The target is a DUF4265 domain-containing protein, and the sequence shown may be a single domain of it. The binding site consists mainly of β-strands and neighbouring loops, with a helix to one side. The binder is a 75-residue miniprotein. Nothing was tested in an assay, so all structures and effects on binding are a model's predictions.

Target sequence: MDKIMLRLTVVDDYPPVASEGVWAEQQPDGLYRIANLPFYSQDVCYDDEVAVQVEADGLKWFRQVGRSSGNSTLRVVFFKAGRVRIPEVLERINALGCRWEGMSQAFFAVNVPASVPLDSVLEYLQACVDQDWLDYESGLLRQ

Starting binder: MKFIKREDTDQGLRLDYYLLDDGTEVIVVFPADAEGFEVEDILILKNGKIKGASLGEDVETEEDLEEEVEFFNNL

This is the structural model for those sequences.
């Protein structure tokens, strides 16, 4: 498994970094399949197969999506009041057909497969926002 | 958790492999030239898939690492 570097567009100090790494597995055709969820990227999702280039710094940099997974990414931040609800919310996200990865104890990325209606996931997340448990934002959306 | 091995990659990273009692694999990622407990990533794998990933921002000691891993392993 290899670390692939993703360039990030920083506006008004957000995201707080100009790049992030994701893990990927090289495929027989030379593309790399993204093996975890990007934390900030608006360009790639989990399970995308991507072209990379080794640059002068010796690092493998993302160039373009070669084969789209059809996946979308959402990102969820839990407020202090919502922390006791994290297991319940993540279990419901799984029940909707999505997987998640913890980026930190309060931040989670959610992968929404093409087969799962994005609106169903957003409707549930909005109900959680209305309870003041969390807020969410979009990563790359493909629905 | 039980330390298994350390590997250096051709990408300048150092990977420390751990195994939990329940069979969960943990990979703690450092810069290869790290001089302290400077975690870059913590990967929690179940059934060969990454289940959790952490930037390790709150992880400065082995105790912090164990707490972080326990948190994600229990979700």
């Amino acid at each position: 498994m290899d670390k692939i570097m993703l360039r990030l567009t920083v506006v008004d100090d957000y995201p707080p970094v100009a790049s992030e790494g994701v893990w990927a597995e090289q495929q027989p055709d030379g593309l790399y399949r993204i093996a975890n969820l990007p934390f900030y990227s608006q360009d790639v999702c989990y399970d995308d197969e991507v072209a990379v280039q080794v640059e002068a710094d010796g690092l493998k940099w993302f160039r373009q999506v070669g084969r789209s997974s059809g996946n979308s990414t959402l990102r969820v931040v839990f407020f202090k009041a919502g922390r006791v609800r994290i297991p319940e919310v993540l279990e419901r996200i799984n029940a909707l057909g999505c997987r998640w990865e913890g980026m930190s104890q309060a931040f989670f990325a959610v992968n929404v497969p093409a087969s799962v209606p994005l609106d169903s996931v957003l409707e549930y997340l909005q109900a959680c926002v209305d309870q003041d448990w969390l807020d969410y934002e979009s990563g790359l959306l493909r629905q | 958790m039980k330390f298994i091995k350390r590997e250096d990659t051709d990408q300048g990273l150092r990977l420390d492999y751990y195994l939990l009692d329940d069979g969960t694999e943990v990979i703690v990622v450092f810069p290869a030239d790290a001089e302290g407990f400077e975690v870059e990533d913590i990967l929690i794998l179940k059934n060969g898939k990454i289940k959790g990933a952490s930037l390790g921002e709150d992880v400065e000691t082995e105790e912090d690492l164990e707490e972080e891993v326990e948190f994600f392993n229990n979700l």

At the start, the binder's Gln11, Leu13, Glu40 and Asp41 gather around target Lys3, while its Leu13, Val29 and Leu43 meet target Trp23. Ile50, on the binder's fifth strand, lies against target Met1 and Asn36. The binder's helix and tail reach target Trp100, Gly102, Ser104, Gln105 and Phe108. Each variant makes one edit to the binder and is compared with the running best, initially this design.

The first variant puts leucine in place of Glu40 and ranks worse. Glutamate on the fourth strand forms a salt bridge with target Lys3, whereas leucine only grazes that residue. The lost charge pairing is the likely cost.

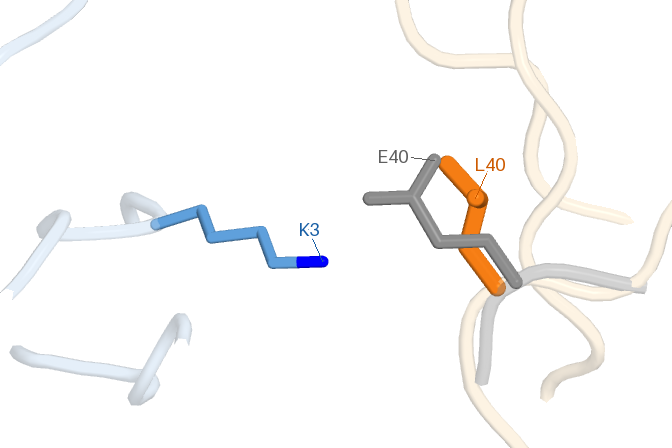
Leucine in place of Glu40 beside target Lys3, with the old side chain gray, the new one orange and the target blue. In every panel, a dashed line is a polar contact in that particular model; the text follows the consensus of the predictions, so the two can differ.

With tryptophan in place of Gly52, the design ranks better and becomes the running best. Glycine on the fifth strand hardly reaches target Gly102, but the indole ring lies against Gly102, Ser104 and Phe108. Binder Lys51 also gains a backbone hydrogen bond with Gly102. Covering this surface and pairing the strands appear to outweigh several losses, including the bond from binder Glu68 to target Gln105.

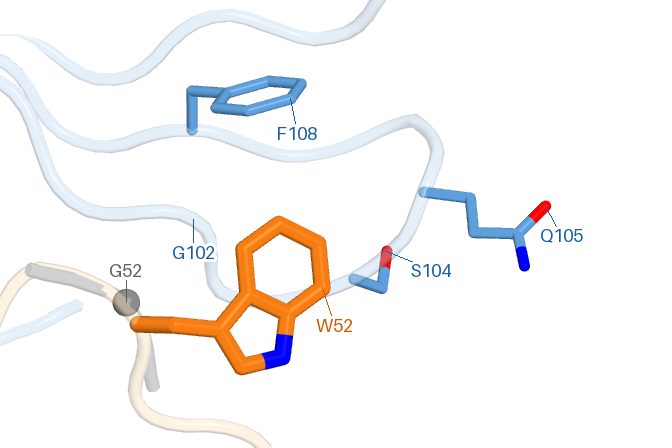
Tryptophan in place of Gly52, with target Gly102, Ser104, Gln105 and Phe108.

Tyrosine in place of Leu43 has a large negative predicted effect. Both side chains rest on target Trp23 from the fourth strand, and tyrosine adds a hydrogen bond to it. However, binder Val29 leaves Trp23, binder Ile50 leaves target Met1, and the Glu40 salt bridge breaks. The ring may fit poorly enough to disturb its neighbours.

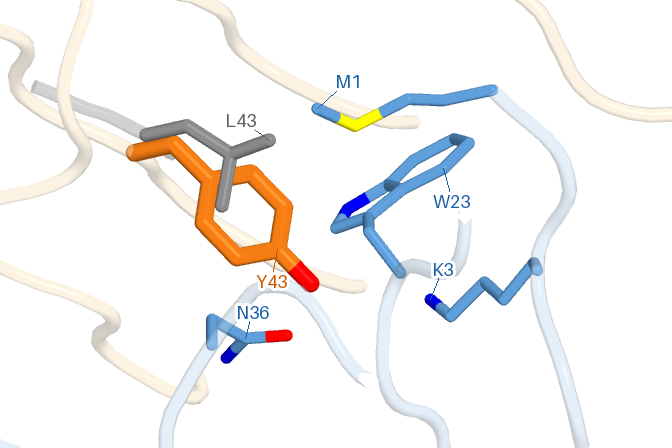
Tyrosine in place of Leu43, with target Met1, Lys3, Trp23 and Asn36.

Glycine in place of Leu13, on the second strand, leaves the ranking about the same, and the edit is not kept. Leucine's contact with target Lys3 disappears, as do those of binder Gln11 with target Asp2 and Lys3. These contacts seem to contribute little.

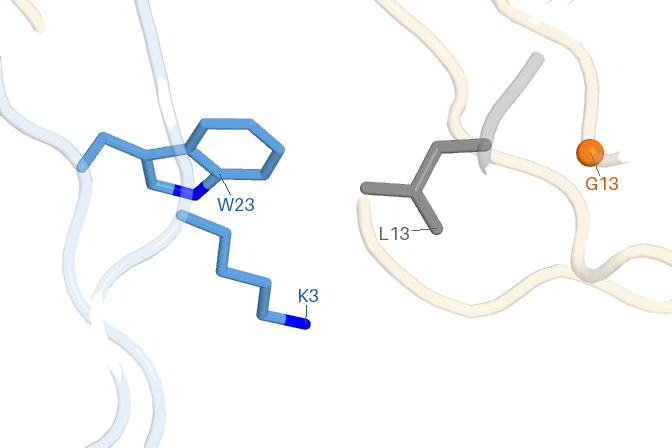
Glycine in place of Leu13, with target Lys3 and Trp23.

Methionine in place of Trp52 makes the design less likely to bind, by the model. It still touches target Gly102 but gives up Ser104 and Phe108, and binder Lys51 loses its backbone bond to Gly102. A flexible, narrow chain apparently cannot replace a broad ring here, even though binder Phe72 picks up Gly102 and Ser104.

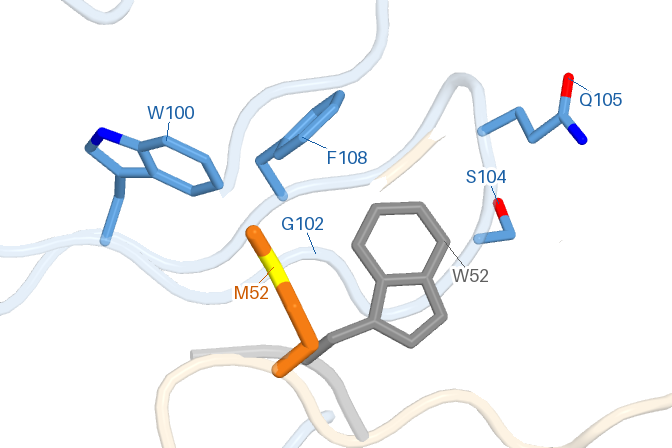
Methionine in place of Trp52, with target Trp100, Gly102, Ser104, Gln105 and Phe108.

The variant with valine in place of Ala53 ranks far worse. Alanine's backbone hydrogen-bonds to that of target Gly102, while valine touches target Asn36 instead. Binder Lys51 and Trp52 also lose their hold on Gly102. Valine usually suits strands, but branching so near the backbone may keep these particular strands from pairing.

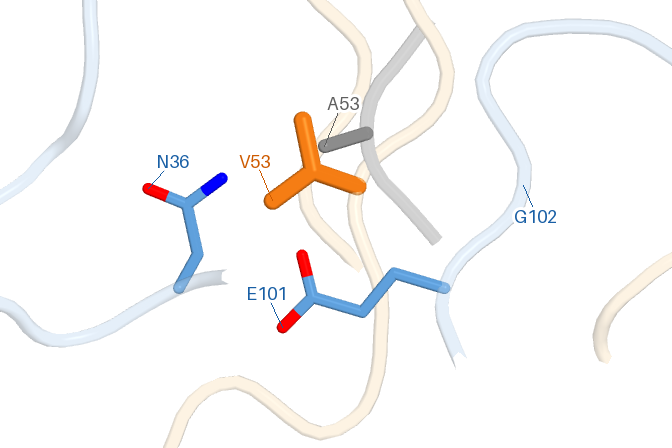
Valine in place of Ala53, with target Asn36, Glu101 and Gly102.

For lysine in place of Phe71, in the helix, the predicted effect is strongly negative. Lysine keeps the contact with target Gln105 and adds a hydrogen bond through its backbone, while binder Ile50 loses target Met1. These changes do not readily explain so large a drop. The aromatic ring may help seat the helix.

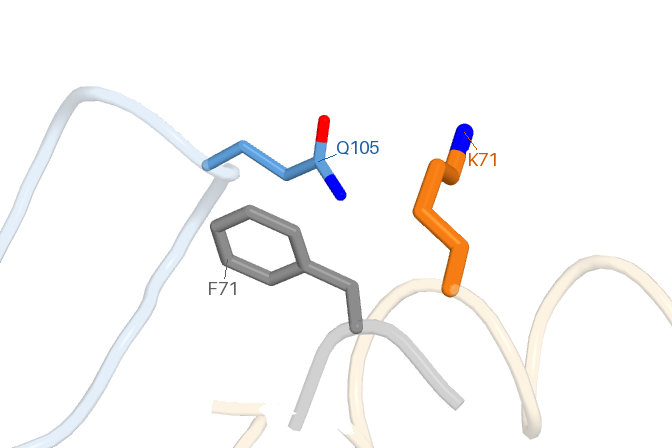
Lysine in place of Phe71, with target Gln105.

Tryptophan in place of Gln11 ranks far worse. In this loop, glutamine touches target Asp2 and Lys3 and hydrogen-bonds to the Lys3 backbone; tryptophan retains only Asp2. Since the Gln11 contacts vanished harmlessly in the Leu13 variant, the cause may lie further away. Binder Lys51 and Trp52 both lose target Gly102, suggesting that the bulky ring shifts the whole binder.

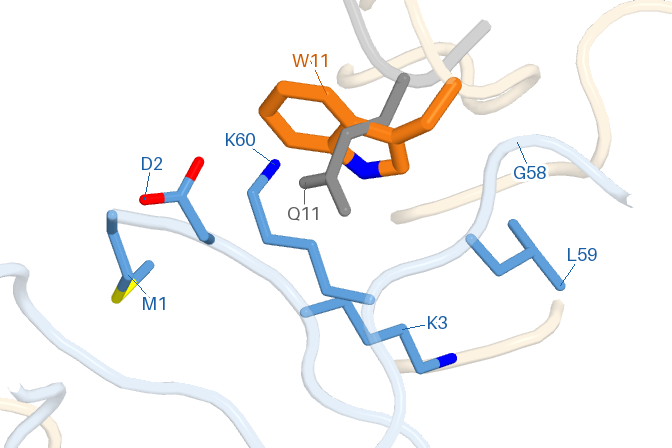
Tryptophan in place of Gln11, with target Met1, Asp2, Lys3, Gly58, Leu59 and Lys60.

With leucine in place of Ile50, the design is much less likely to bind, by the model. Leucine still meets target Met1 and Asn36 and adds Ala35, but the backbone bond to target Arg99 passes to binder Lys51. Lys51 and Trp52 lose target Gly102, and binder Leu55 pairs with target Met103. Moving a single branch point thus seems to realign the fifth strand.

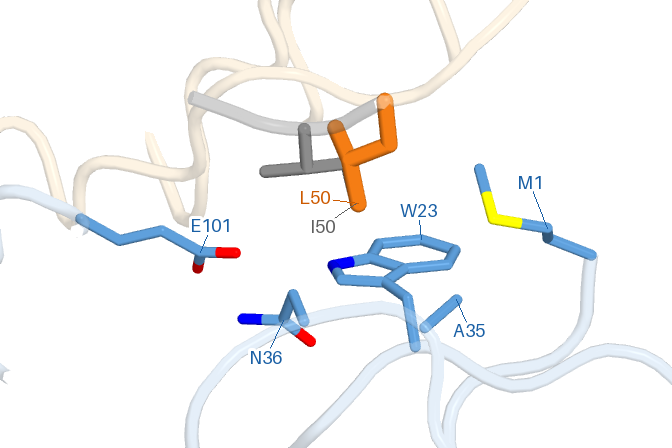
Leucine in place of Ile50, with target Met1, Trp23, Ala35, Asn36 and Glu101.

Valine in place of Leu43 also ranks far worse. The shorter side chain still reaches target Trp23, yet binder Lys51 loses its backbone bond to target Gly102 and binder Trp52 loses target Ser104. With tyrosine disfavored too, this position appears to need a specific shape.

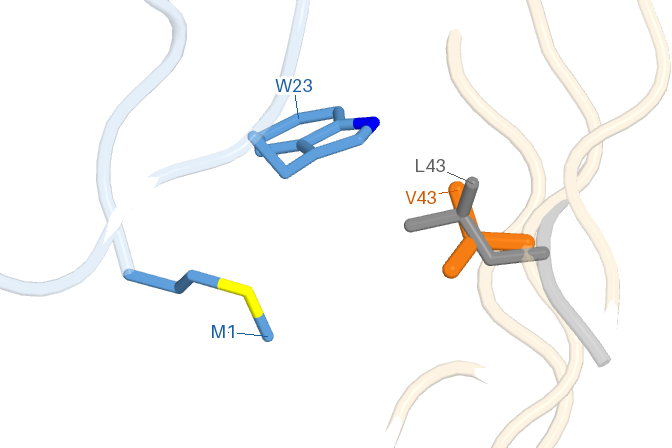
Valine in place of Leu43, with target Met1 and Trp23.

Leucine in place of Phe72 carries a large negative predicted effect. Phenylalanine in the helix only brushes target Trp100, and leucine makes no lasting contact with the target. Binder Trp52 loses target Ser104, and binder Leu75 loses Trp100. The ring probably matters by supporting these neighbours.

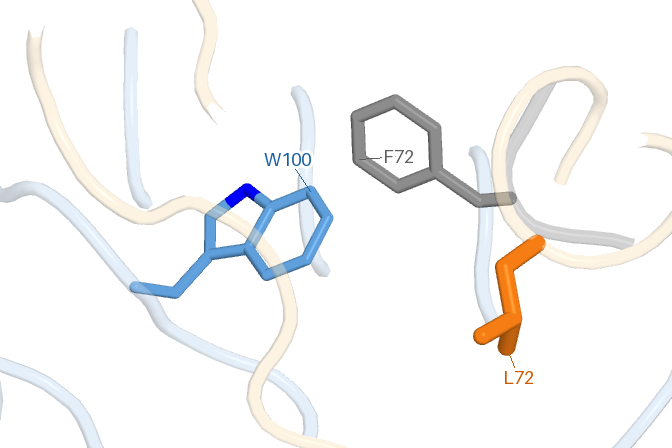
Leucine in place of Phe72, with target Trp100.

The variant with glutamate in place of Lys51 ranks worse. Lysine sits near target Arg99, so reversing its charge might be expected to help. Glutamate forms no salt bridge, however, and only skims target Arg99, Trp100 and Glu101, without the backbone bond to Gly102. The acidic Glu101 may make a negative charge unwelcome.

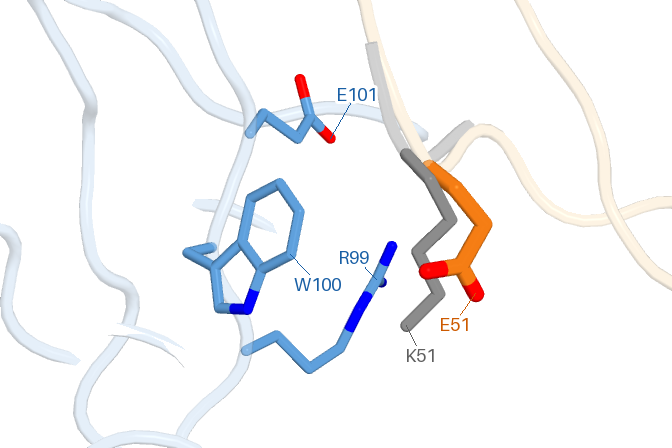
Glutamate in place of Lys51, with target Arg99, Trp100 and Glu101.

Lysine in place of Ser54 gives a negative predicted effect. Neither residue does more than graze target Gly102 and Met103. Nearby, though, binder Lys51 and Ala53 both lose their backbone bonds to Gly102, and binder Trp52 trades target Ser104 for Trp100. The longer chain seems to loosen the strand pairing while adding no contact of its own.

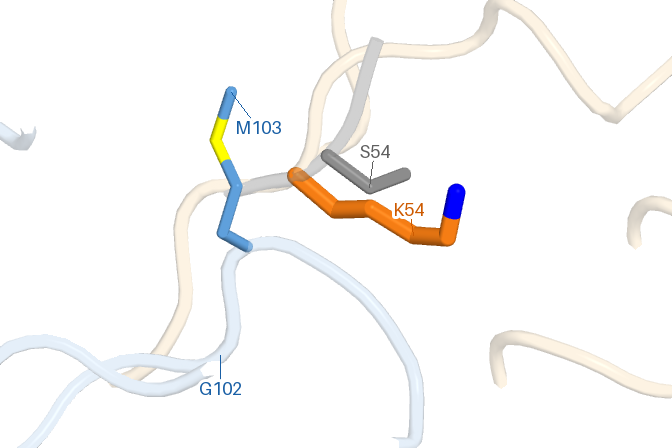
Lysine in place of Ser54, with target Gly102 and Met103.

Methionine in place of Leu43 makes the design far less likely to bind, by the model. Contact with target Trp23 persists, but binder Trp52 comes away from target Ser104 and Phe108. Similar size and hydrophobicity are apparently not enough, and leucine's branched tip may set how the binder sits.

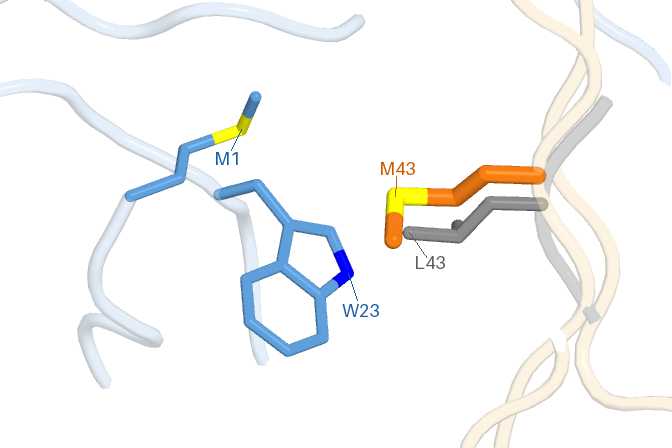
Methionine in place of Leu43, with target Met1 and Trp23.

Lysine in place of Ala53 ranks better, and this variant, which retains Trp52, becomes the running best. The backbone bond with target Gly102 survives, while the new side chain runs along target Trp23 and hydrogen-bonds to the backbone of target Gly21. Binder Asp41 gains a hydrogen bond to Trp23, and binder Trp52 adds target Met103. Unlike valine, lysine is unbranched, which plausibly lets it reach new partners without parting the strands.

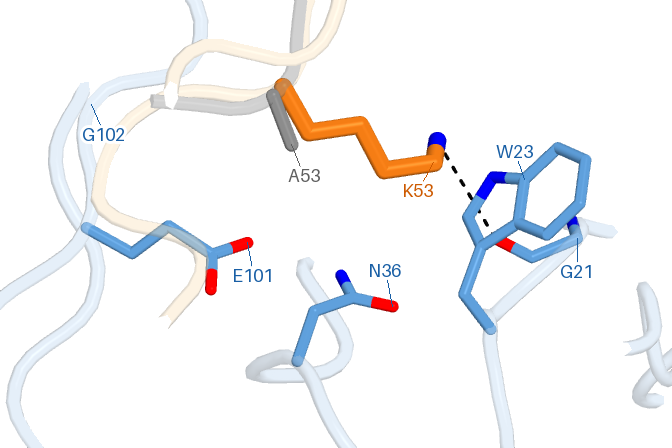
Lysine in place of Ala53, with target Gly21, Trp23, Asn36, Glu101 and Gly102.

With phenylalanine in place of Leu43, the design ranks far worse. The ring touches target Trp23 as leucine does, but binder Gln11 loses contact with target Lys3 and binder Lys49 with target Arg99. Every replacement tried here keeps Trp23 while altering contacts elsewhere, which points to a close steric fit for leucine.

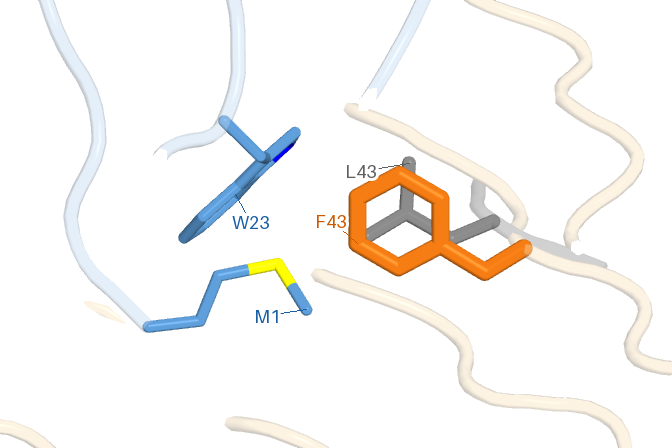
Phenylalanine in place of Leu43, with target Met1 and Trp23.

Aspartate in place of Asn74 has essentially no predicted effect and is not carried forward. Both residues make only glancing contact with target Pro87 from the end of the binder's helix. The added charge probably faces mostly solvent.

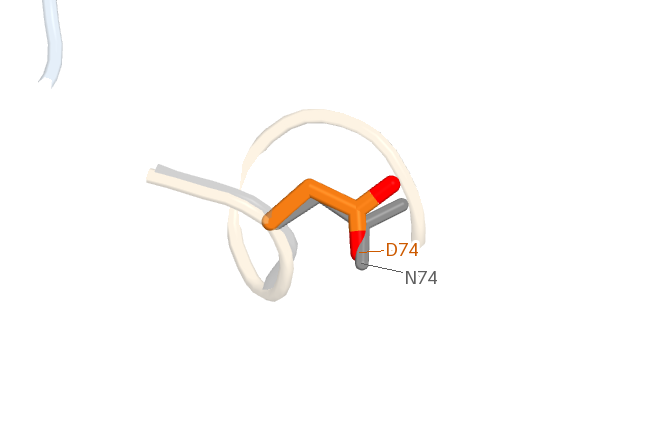
Aspartate in place of Asn74, with no target residue near enough to be drawn.

Arginine in place of Ile50 ranks far worse. It preserves the backbone bond to target Arg99 and the contact with Asn36, but gives up Met1 and Glu101, forming no salt bridge with the latter. Binder Asp41 also loses its salt bridge to target Lys3. Together with the leucine result, this suggests that the position depends on isoleucine's compact, β-branched shape.

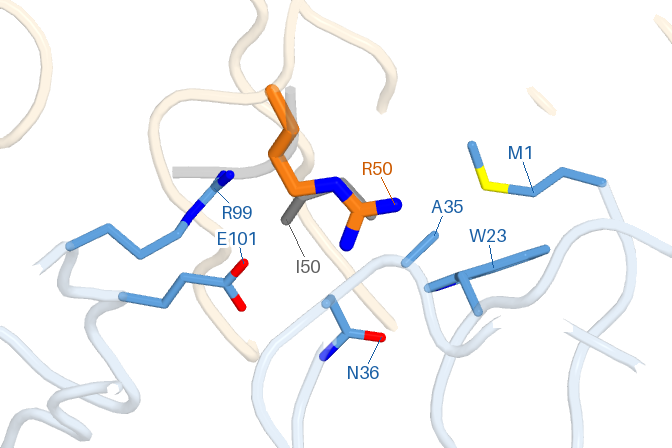
Arginine in place of Ile50, with target Met1, Trp23, Ala35, Asn36, Arg99 and Glu101.

Glutamate in place of Lys51, now in the design carrying Lys53, has a strongly negative predicted effect. This time the backbone bond to target Gly102 holds and glutamate touches target Trp100, while binder Trp52 loses target Met103 and binder Leu75 loses target Phe108. Loss of the backbone bond therefore cannot explain both glutamate results. Neither variant pairs with target Arg99, and repulsion from Glu101 remains a possible cause.

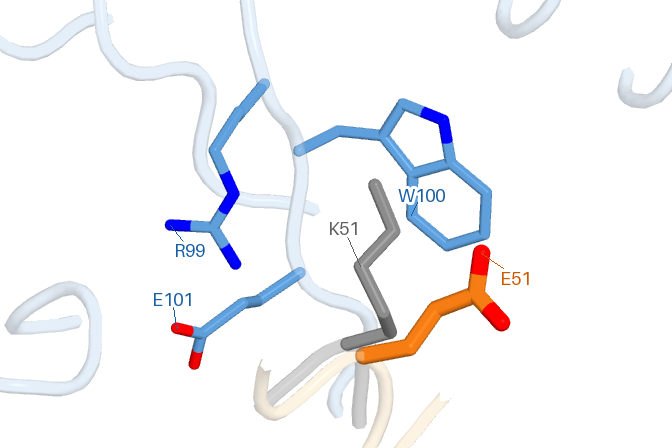
Glutamate in place of Lys51 in the Lys53 design, with target Arg99, Trp100 and Glu101.

The best design overall carries tryptophan in place of Gly52 and lysine in place of Ala53. It ranks far better than the start, and its interface is predicted with confidence.

Final binder: MKFIKREDTDQGLRLDYYLLDDGTEVIVVFPADAEGFEVEDILILKNGKIKWKSLGEDVETEEDLEEEVEFFNNL

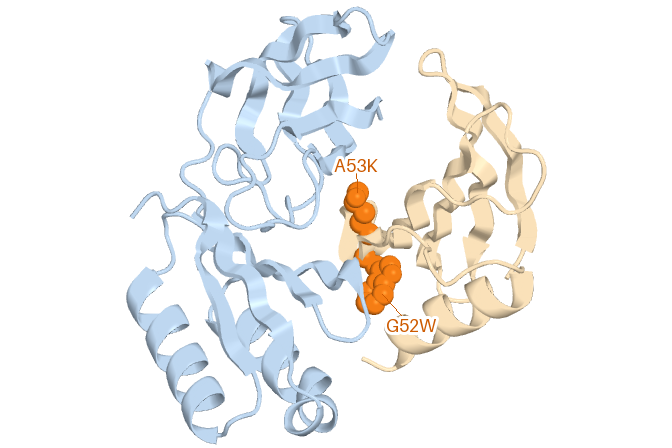
The final complex, with the target pale blue, the binder pale orange and the side chains that differ from the start as orange spheres.

Against this target, the predictions favor a binder whose fifth strand pairs with target Gly102 through the backbones of residues 51 and 53. Binder position 52 is best served by a broad aromatic side chain covering target Gly102, Met103, Ser104 and Phe108. Position 53 suits a long, unbranched lysine that lies along target Trp23 and reaches the Gly21 backbone. Around this strand, the model prefers isoleucine at 50, leucine at 43, an acidic residue at 40 for target Lys3, and phenylalanines at 71 and 72. Binder positions 13 and 74 tolerate the edits tried.

The predictions disfavor valine at binder position 53, glutamate at 51, lysine at 54, tryptophan at 11, and even conservative swaps at 43 and 50. An extra contact or an apparent charge match seems to offer little when the edit unsettles the surrounding interface.